The surface covered by this antibody Fv lies on a DUF2283 domain-containing protein from a Chloroflexota bacterium. It consists mainly of a loop with exposed backbone and an adjoining helix bearing arginine and leucine side chains.

Target: MMLIEYDPEADALYIRLTKDESGHGEVSHTRELDEQRRVDIGEADEVIGVEILWASQGFTLAGLPQRREIGEALNSLGTFASVS

Starting design: VH: EVQLQESGAELMKPGASVKISCKATGYIFPGDDIEWIKQRPGHSLEWIGEIQSYEKSVYYNEKVKGKVTFTADASSNTAYMQLSSLTSEDSAVYYCARESPFSVYWGQGTTLTVSS VL: DIELTQSPATLSVTPGDSVSLSCRASQSVLNFLHWYQQKSHESPRLLIKYAKTLASGIPSRFSGSGSGTDFTLSINSVETEDFGVYFCQQMLISPYTFGGGTKLDIK

Structure prediction before any mutation:
């Protein structure tokens, strides 16, 4: 299950992509995809999560790992408005 | 920005196979996806599927399962779509497209004519 | 599959008229909705991304509104260069479907 959190003060969306339900994942480094999208990478080169800046202004899912699953998760939430 | 150049028009016979190319030039956005779209004359656009660079995976519209195969050659920045067992219903313009944060870039289209 | 229903199918206008084109989704696509213009024998041209954001190089007479299931493309003071077919596409849930299009005829 994918965990999605939105910070309305920062207008930032965080999408955790780890497969285990513990939610644990130690970020080793962060790779910038572009000025809006960043990917957190673990020590074993696994993807931990994705951060989207200015999320309310629109963003592309193109090129994100697990793009289809992210789209379905966002659709299930209906909005970015709740911080979970 | 990325530009997409597709291969030239094809005239094919029923039952044959054809491979359409989509070559990307310019800066490539890490993790870019390539979308494939079909448009029959006088019809709307139909999403065929995509090849995802980051996951190195392919996804097909269920309506075209068994008809199309996507591949890519990273050394040449080229994506390919192969259509098999051609029928007249495959006659269409085929586009490749790439979505970025800034725009959606389209190839010029490849016209495929399947004549009986 | 998410169905996008565009209306009207055809719209005939005089240059200078203002028009609105509708795209309705069978379920919410949030703001993951693009608008394209396609002229005869050309590739689609992106007009509006994410429901409301004008694409680079597109005249300001074009605008988009809506979210969820109901979306509108507006053209303020149509010009002769605006004739063509307009499509919406959702990019949230695969397959990334298109609407059937609205043909804008200039009279």

Every structure and outcome here comes from prediction, not from the lab. Numbering is sequential along each chain. Binder residues are marked VH or VL, and unmarked residues belong to the target.

The first design combines VH Pro30Val, VH Phe102Thr and VL Tyr96Asp. Neither VH residue holds a lasting contact, while the tyrosine lies against Arg67 and hydrogen-bonds to it. The result is expected to be a much weaker binder. The aspartate forms a salt bridge with Arg68 instead, perhaps a poor substitute for a ring against Arg67, though the VH changes may contribute.

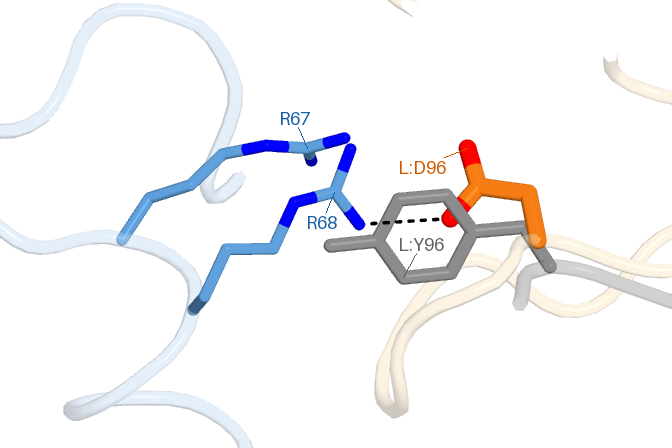
VL Tyr96Asp near Arg67 and Arg68, with the old side chain gray, the new one orange and target residues blue. Only one of the repeated predictions is pictured each time, with dashes for its possible hydrogen bonds; only those that persist from model to model count as bonds in the text.

Next come VH Asp33Gln, VH Glu50Trp and VL Phe32Lys. Both acids form salt bridges with Arg67, the aspartate also bonds to the Gly63 backbone, and the phenylalanine meets Phe59, Leu61 and Leu74. The calculation strongly disfavors the set and finds no reliable binding arrangement. Removing Arg67's partners while putting charge on a hydrophobic patch plausibly explains this.

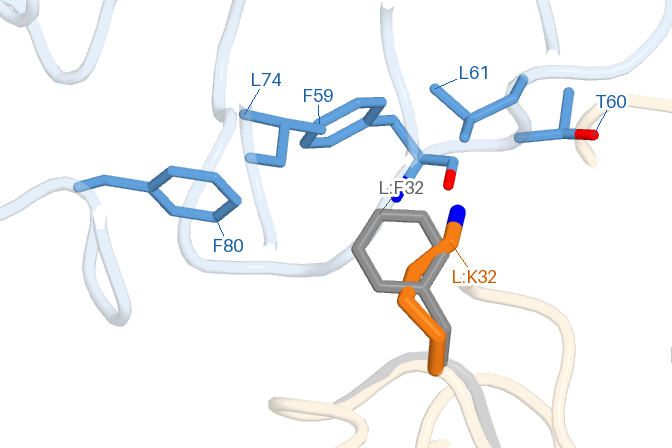
VL Phe32Lys laid onto the earlier pose, with Phe59, Leu61 and Leu74.

VL Tyr50Phe removes a hydroxyl from a residue that rests on Gly58, Phe59 and Thr60 and hydrogen-bonds to the backbone there. This is predicted to strengthen binding and becomes the working design. Phenylalanine covers the same residues without those bonds, suggesting that the ring matters most, although the contacts do not explain the gain.

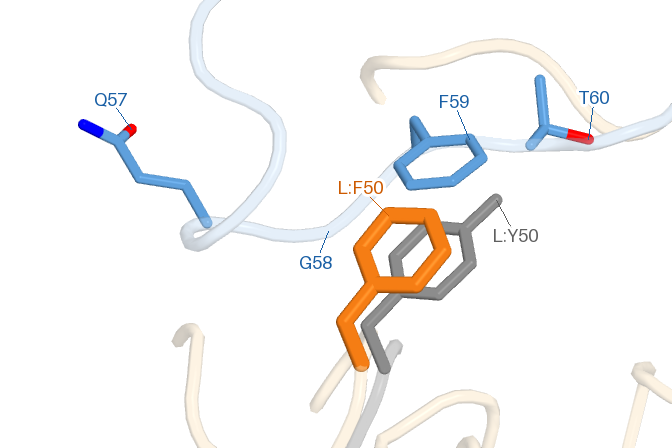
VL Tyr50Phe beside Gly58, Phe59 and Thr60.

VH Asp33Pro is paired with VL Ile93Leu. The aspartate touches Ala62, Gly63 and Arg67, and the isoleucine touches Glu72 and Asn75. The pair is predicted to be tolerated, without gain, and is not kept. Leucine retains the same neighbors, while proline sits against Ala62 and Gly63. The lost salt bridge may be dispensable while other acids surround Arg67.

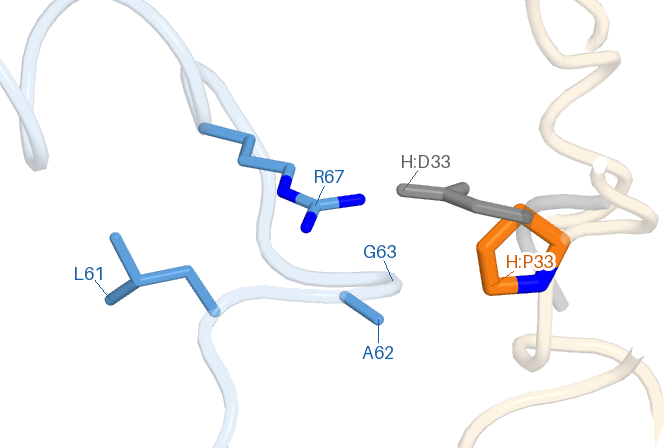
VH Asp33Pro with Ala62, Gly63 and Arg67.

VH Tyr54Thr replaces a ring lying on Val47 and Pro65, and VL Ile93Val shortens the side chain at Glu72 and Asn75. Together they are expected to enhance affinity, and both enter the working design. The threonine and VH Gly31 now bond to the Gly63 backbone, while the valine keeps Asn75. Smaller side chains may allow closer seating, but neither change can be credited alone.

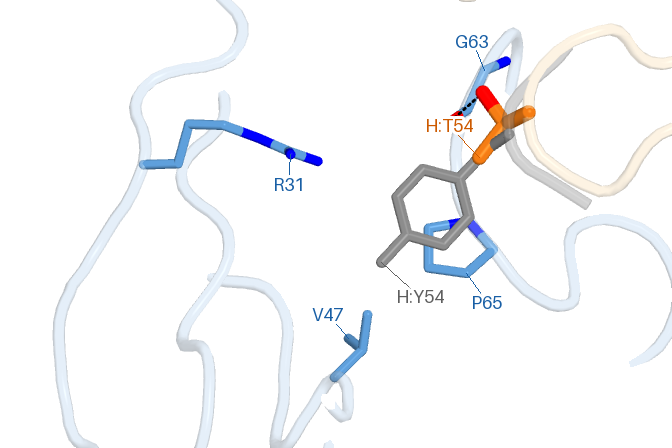
VH Tyr54Thr among Val47, Gly63 and Pro65.

VL Phe32Asp alters the ring on Phe59, Leu61 and Leu74, while VL Ser94Arg replaces a serine that grazes Arg68. The combination is predicted to be severely damaging, and no dependable complex emerges. An acid on a hydrophobic patch and an arginine facing another arginine are both plausible causes.

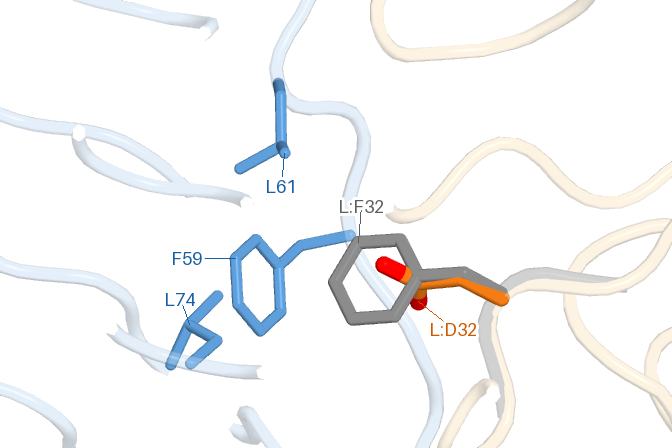
VL Phe32Asp laid onto the earlier pose, with Phe59, Leu61 and Leu74.

VL Phe32Gln changes that same ring on its own. Expected affinity is essentially unchanged, so the working design stays. Glutamine gives up the leucines but touches Phe59 and bonds to its backbone, apparently an even trade.

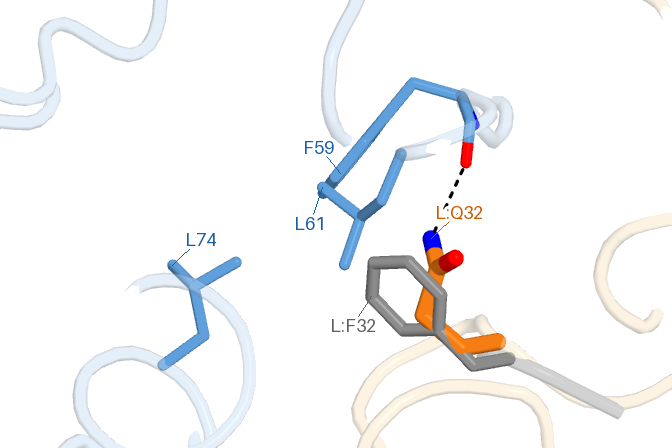
VL Phe32Gln facing Phe59, Leu61 and Leu74.

VL Met91Asp and VL Tyr96Met replace a methionine loosely touching Leu61 and Arg67 and the ring against Arg67. This design is expected to reduce affinity sharply. The aspartate gains a salt bridge to Arg67, but the new methionine only brushes it, and VH Pro101 loses Thr60. Again, added charge pairing does not seem to replace the tyrosine.

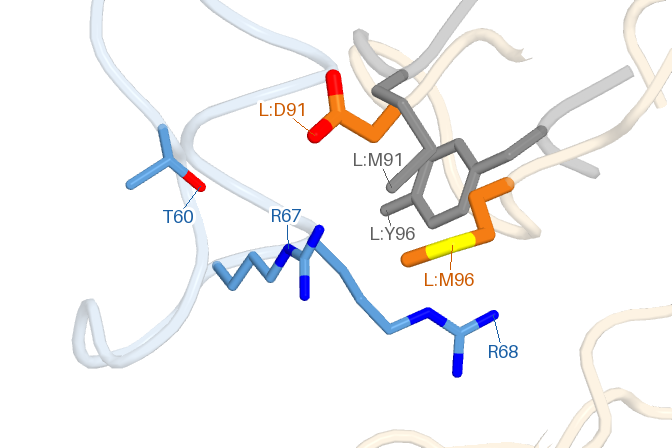
VL Met91Asp and VL Tyr96Met near Thr60, Arg67 and Arg68.

VL Ser28His comes with VL Leu30Lys. The serine's backbone bonds to Asn75, and the leucine nestles among Leu74, Gly78, Thr79 and Phe80. Binding is predicted to weaken greatly. Histidine scarcely reaches Asn75, while lysine bonds to the backbone of Leu74, Leu77 and Gly78. Those bonds may not repay the cost of placing a charge in this largely nonpolar site.

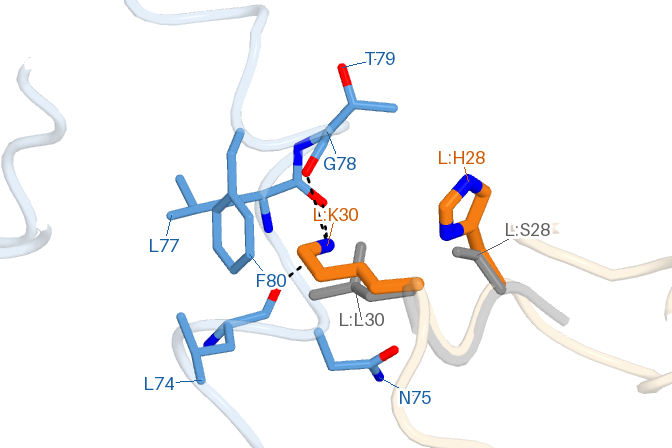
VL Ser28His and VL Leu30Lys around Leu74, Asn75, Gly78 and Phe80.

VH Ser53Pro and VH Phe102Tyr, both at positions without stable contacts, join VL Phe32Gln at the Phe59, Leu61 and Leu74 patch. The calculation favors this set, which becomes the working design. The glutamine again bonds to Phe59, the tyrosine skims Asp34 and Glu35, and VH Gln52 gains a bond to the Leu64 backbone. Since VL Phe32Gln alone was neutral, the gain probably involves the VH changes, perhaps through proline shaping its loop.

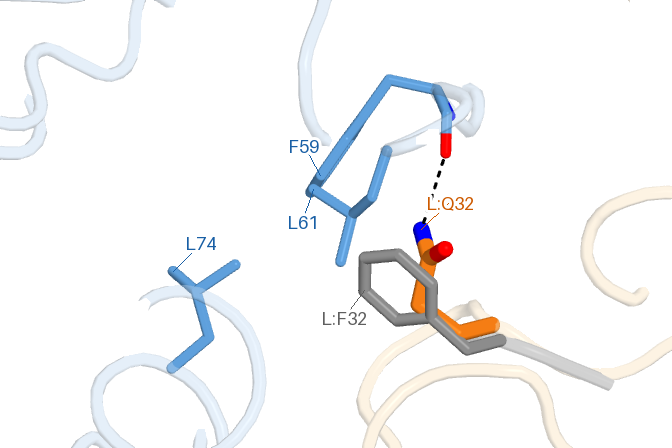
VL Phe32Gln with Phe59, Leu61 and Leu74.

VL Phe50Val replaces the ring over Gly58, Phe59 and Thr60, and VL Ser94Tyr enlarges the serine near Arg68. A far weaker binder is expected. Valine loses Gly58, tyrosine leans on Arg68, and the Fv shifts, losing VH bonds to Gly63. Either lost coverage or added bulk could be unseating it.

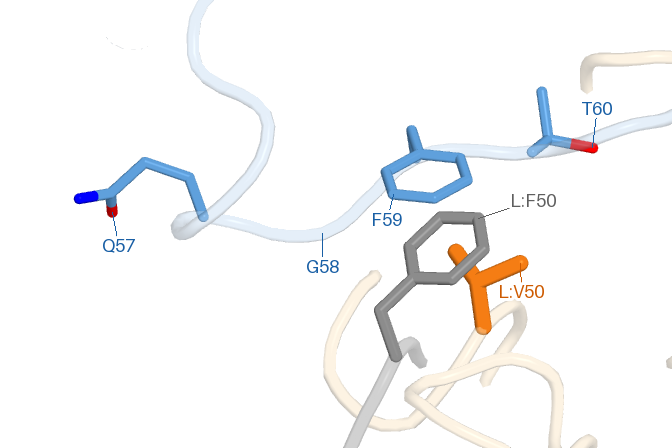
VL Phe50Val beside Gly58, Phe59 and Thr60.

Another design joins VH Asp33Trp, VL Ser28Thr and VL Leu92Ser. The aspartate engages Ala62, Gly63 and Arg67, the serine Asn75 and Gly78, and the leucine Gly71, Leu74 and Asn75. These changes are heavily disfavored by the calculation. Tryptophan makes only glancing contact with Arg67, threonine loses Gly78, and the new serine just bonds to Asn75. Crowding at the loop and lost helix coverage may both count.

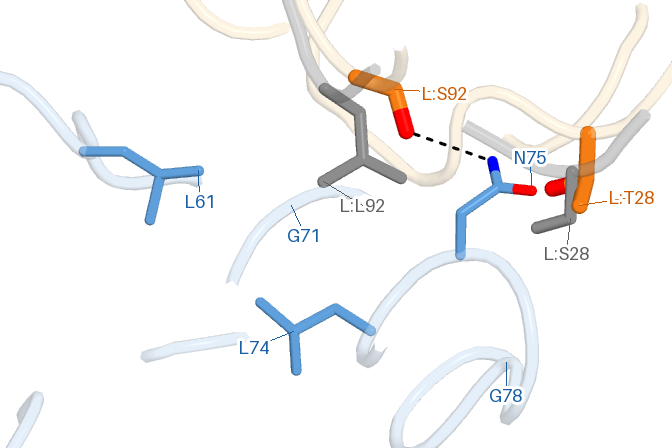
VL Leu92Ser and VL Ser28Thr near Gly71, Leu74, Asn75 and Gly78.

VL Leu92Ala alone trims the leucine on Gly71, Leu74 and Asn75. It is expected to reduce affinity. Alanine hardly reaches the helix, and neighboring contacts with Gly78 and Phe80 fade, suggesting that leucine's bulk supports this whole edge.

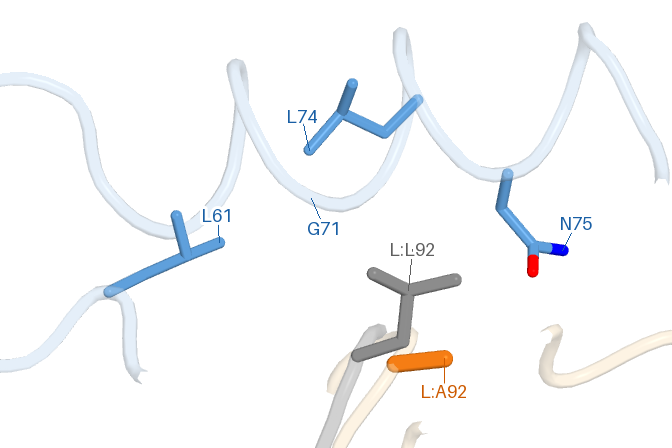
VL Leu92Ala facing Gly71, Leu74 and Asn75.

VH Gln52Asp changes the residue bonded to the Leu64 backbone. The prediction is for weaker binding. Aspartate finds no lasting partner, and nearby bonds to Gly63 disappear. It is probably too short, and its side chain cannot donate a hydrogen bond to a backbone carbonyl.

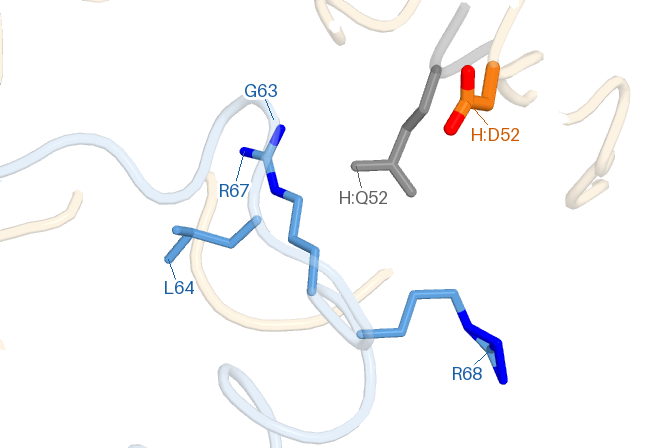
VH Gln52Asp near Gly63, Leu64 and Arg67.

VH Tyr59Val, VL Leu30Asn and VL Val93Thr alter residues resting, respectively, on Arg68, on the Leu74 and Phe80 patch, and on Asn75. The trio is predicted to be very damaging. Valine still meets Arg68, threonine spreads along the helix, and asparagine bonds to the backbone of Leu74, Gly78 and Phe80, but VH bonds to Gly63 vanish. As with lysine, polar bonds may substitute poorly for the leucine, though the cause is not isolated.

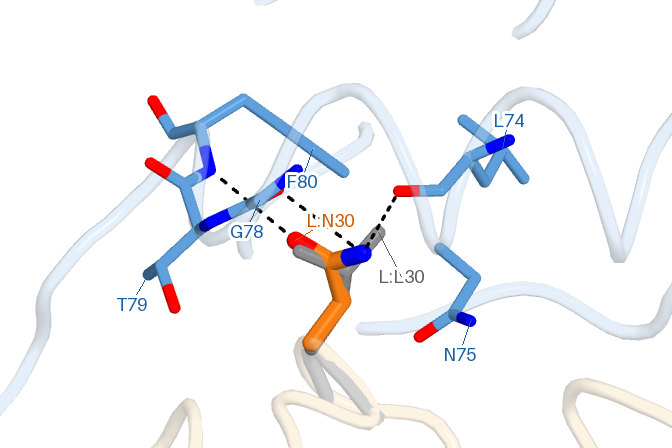
VL Leu30Asn among Leu74, Gly78 and Phe80.

VL Phe50Tyr restores the hydroxyl to the ring over Gly58, Phe59 and Thr60. The calculation shows no clear preference, and phenylalanine stays. Tyrosine regains a bond to the Thr60 backbone, and the tie suggests that phenylalanine's earlier advantage depends on the surrounding sequence.

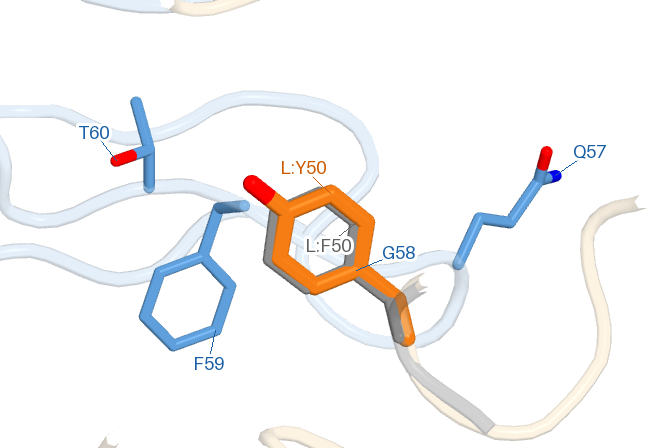
VL Phe50Tyr beside Gly58, Phe59 and Thr60.

VL Met91Val shortens the side chain lightly touching Leu61 and Arg67. It is predicted to be tolerated but brings no advantage and is not kept. Valine still brushes Arg67, so methionine's length probably contributes little.

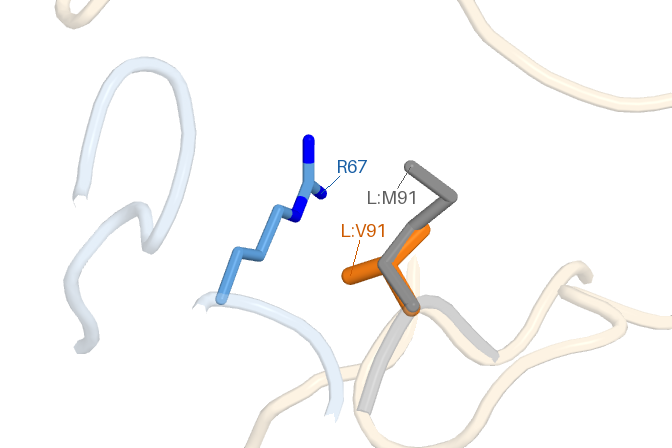
VL Met91Val next to Arg67.

The best design overall carries VH Ser53Pro, VH Tyr54Thr, VH Phe102Tyr, VL Phe32Gln, VL Tyr50Phe and VL Ile93Val. It is expected to be a much stronger binder than the starting design, and its interface is modelled with confidence.

Final design: VH: EVQLQESGAELMKPGASVKISCKATGYIFPGDDIEWIKQRPGHSLEWIGEIQPTEKSVYYNEKVKGKVTFTADASSNTAYMQLSSLTSEDSAVYYCARESPYSVYWGQGTTLTVSS VL: DIELTQSPATLSVTPGDSVSLSCRASQSVLNQLHWYQQKSHESPRLLIKFAKTLASGIPSRFSGSGSGTDFTLSINSVETEDFGVYFCQQMLVSPYTFGGGTKLDIK

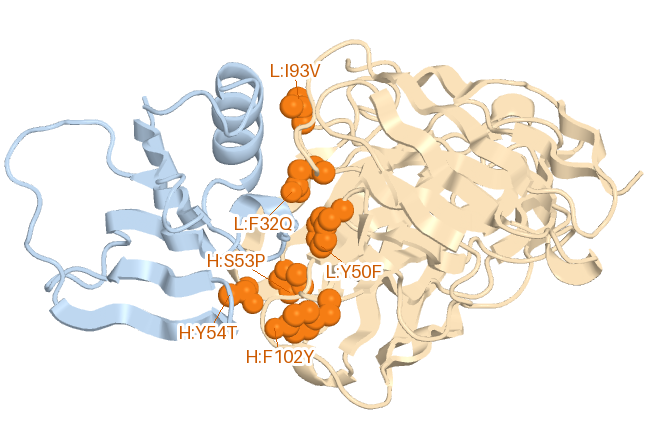
The final complex, with the target pale blue, the binder pale orange and changed side chains as orange spheres.

The predictions favor surrounding Arg67 with acids, notably VH Glu35, VH Glu50 and VH Glu99, and with the ring of VL Tyr96. Along the target loop, they favor an aromatic ring at VL 50, a neutral residue such as glutamine or phenylalanine at VL 32, and VH Gln52 reaching the Leu64 backbone. Compact residues suit VH 33 and, on evidence from a paired change, VH 54 and VL 93. Around Leu74, they favor leucine at VL 92 and probably at VL 30.

Shortening VL Leu92 or making VH 52 an aspartate is disfavored even alone. Combined changes also argue, less directly, against charge at VL 30 or VL 32, bulk at VH 33 or VL 94, and trading hydrophobic coverage for extra polar bonds.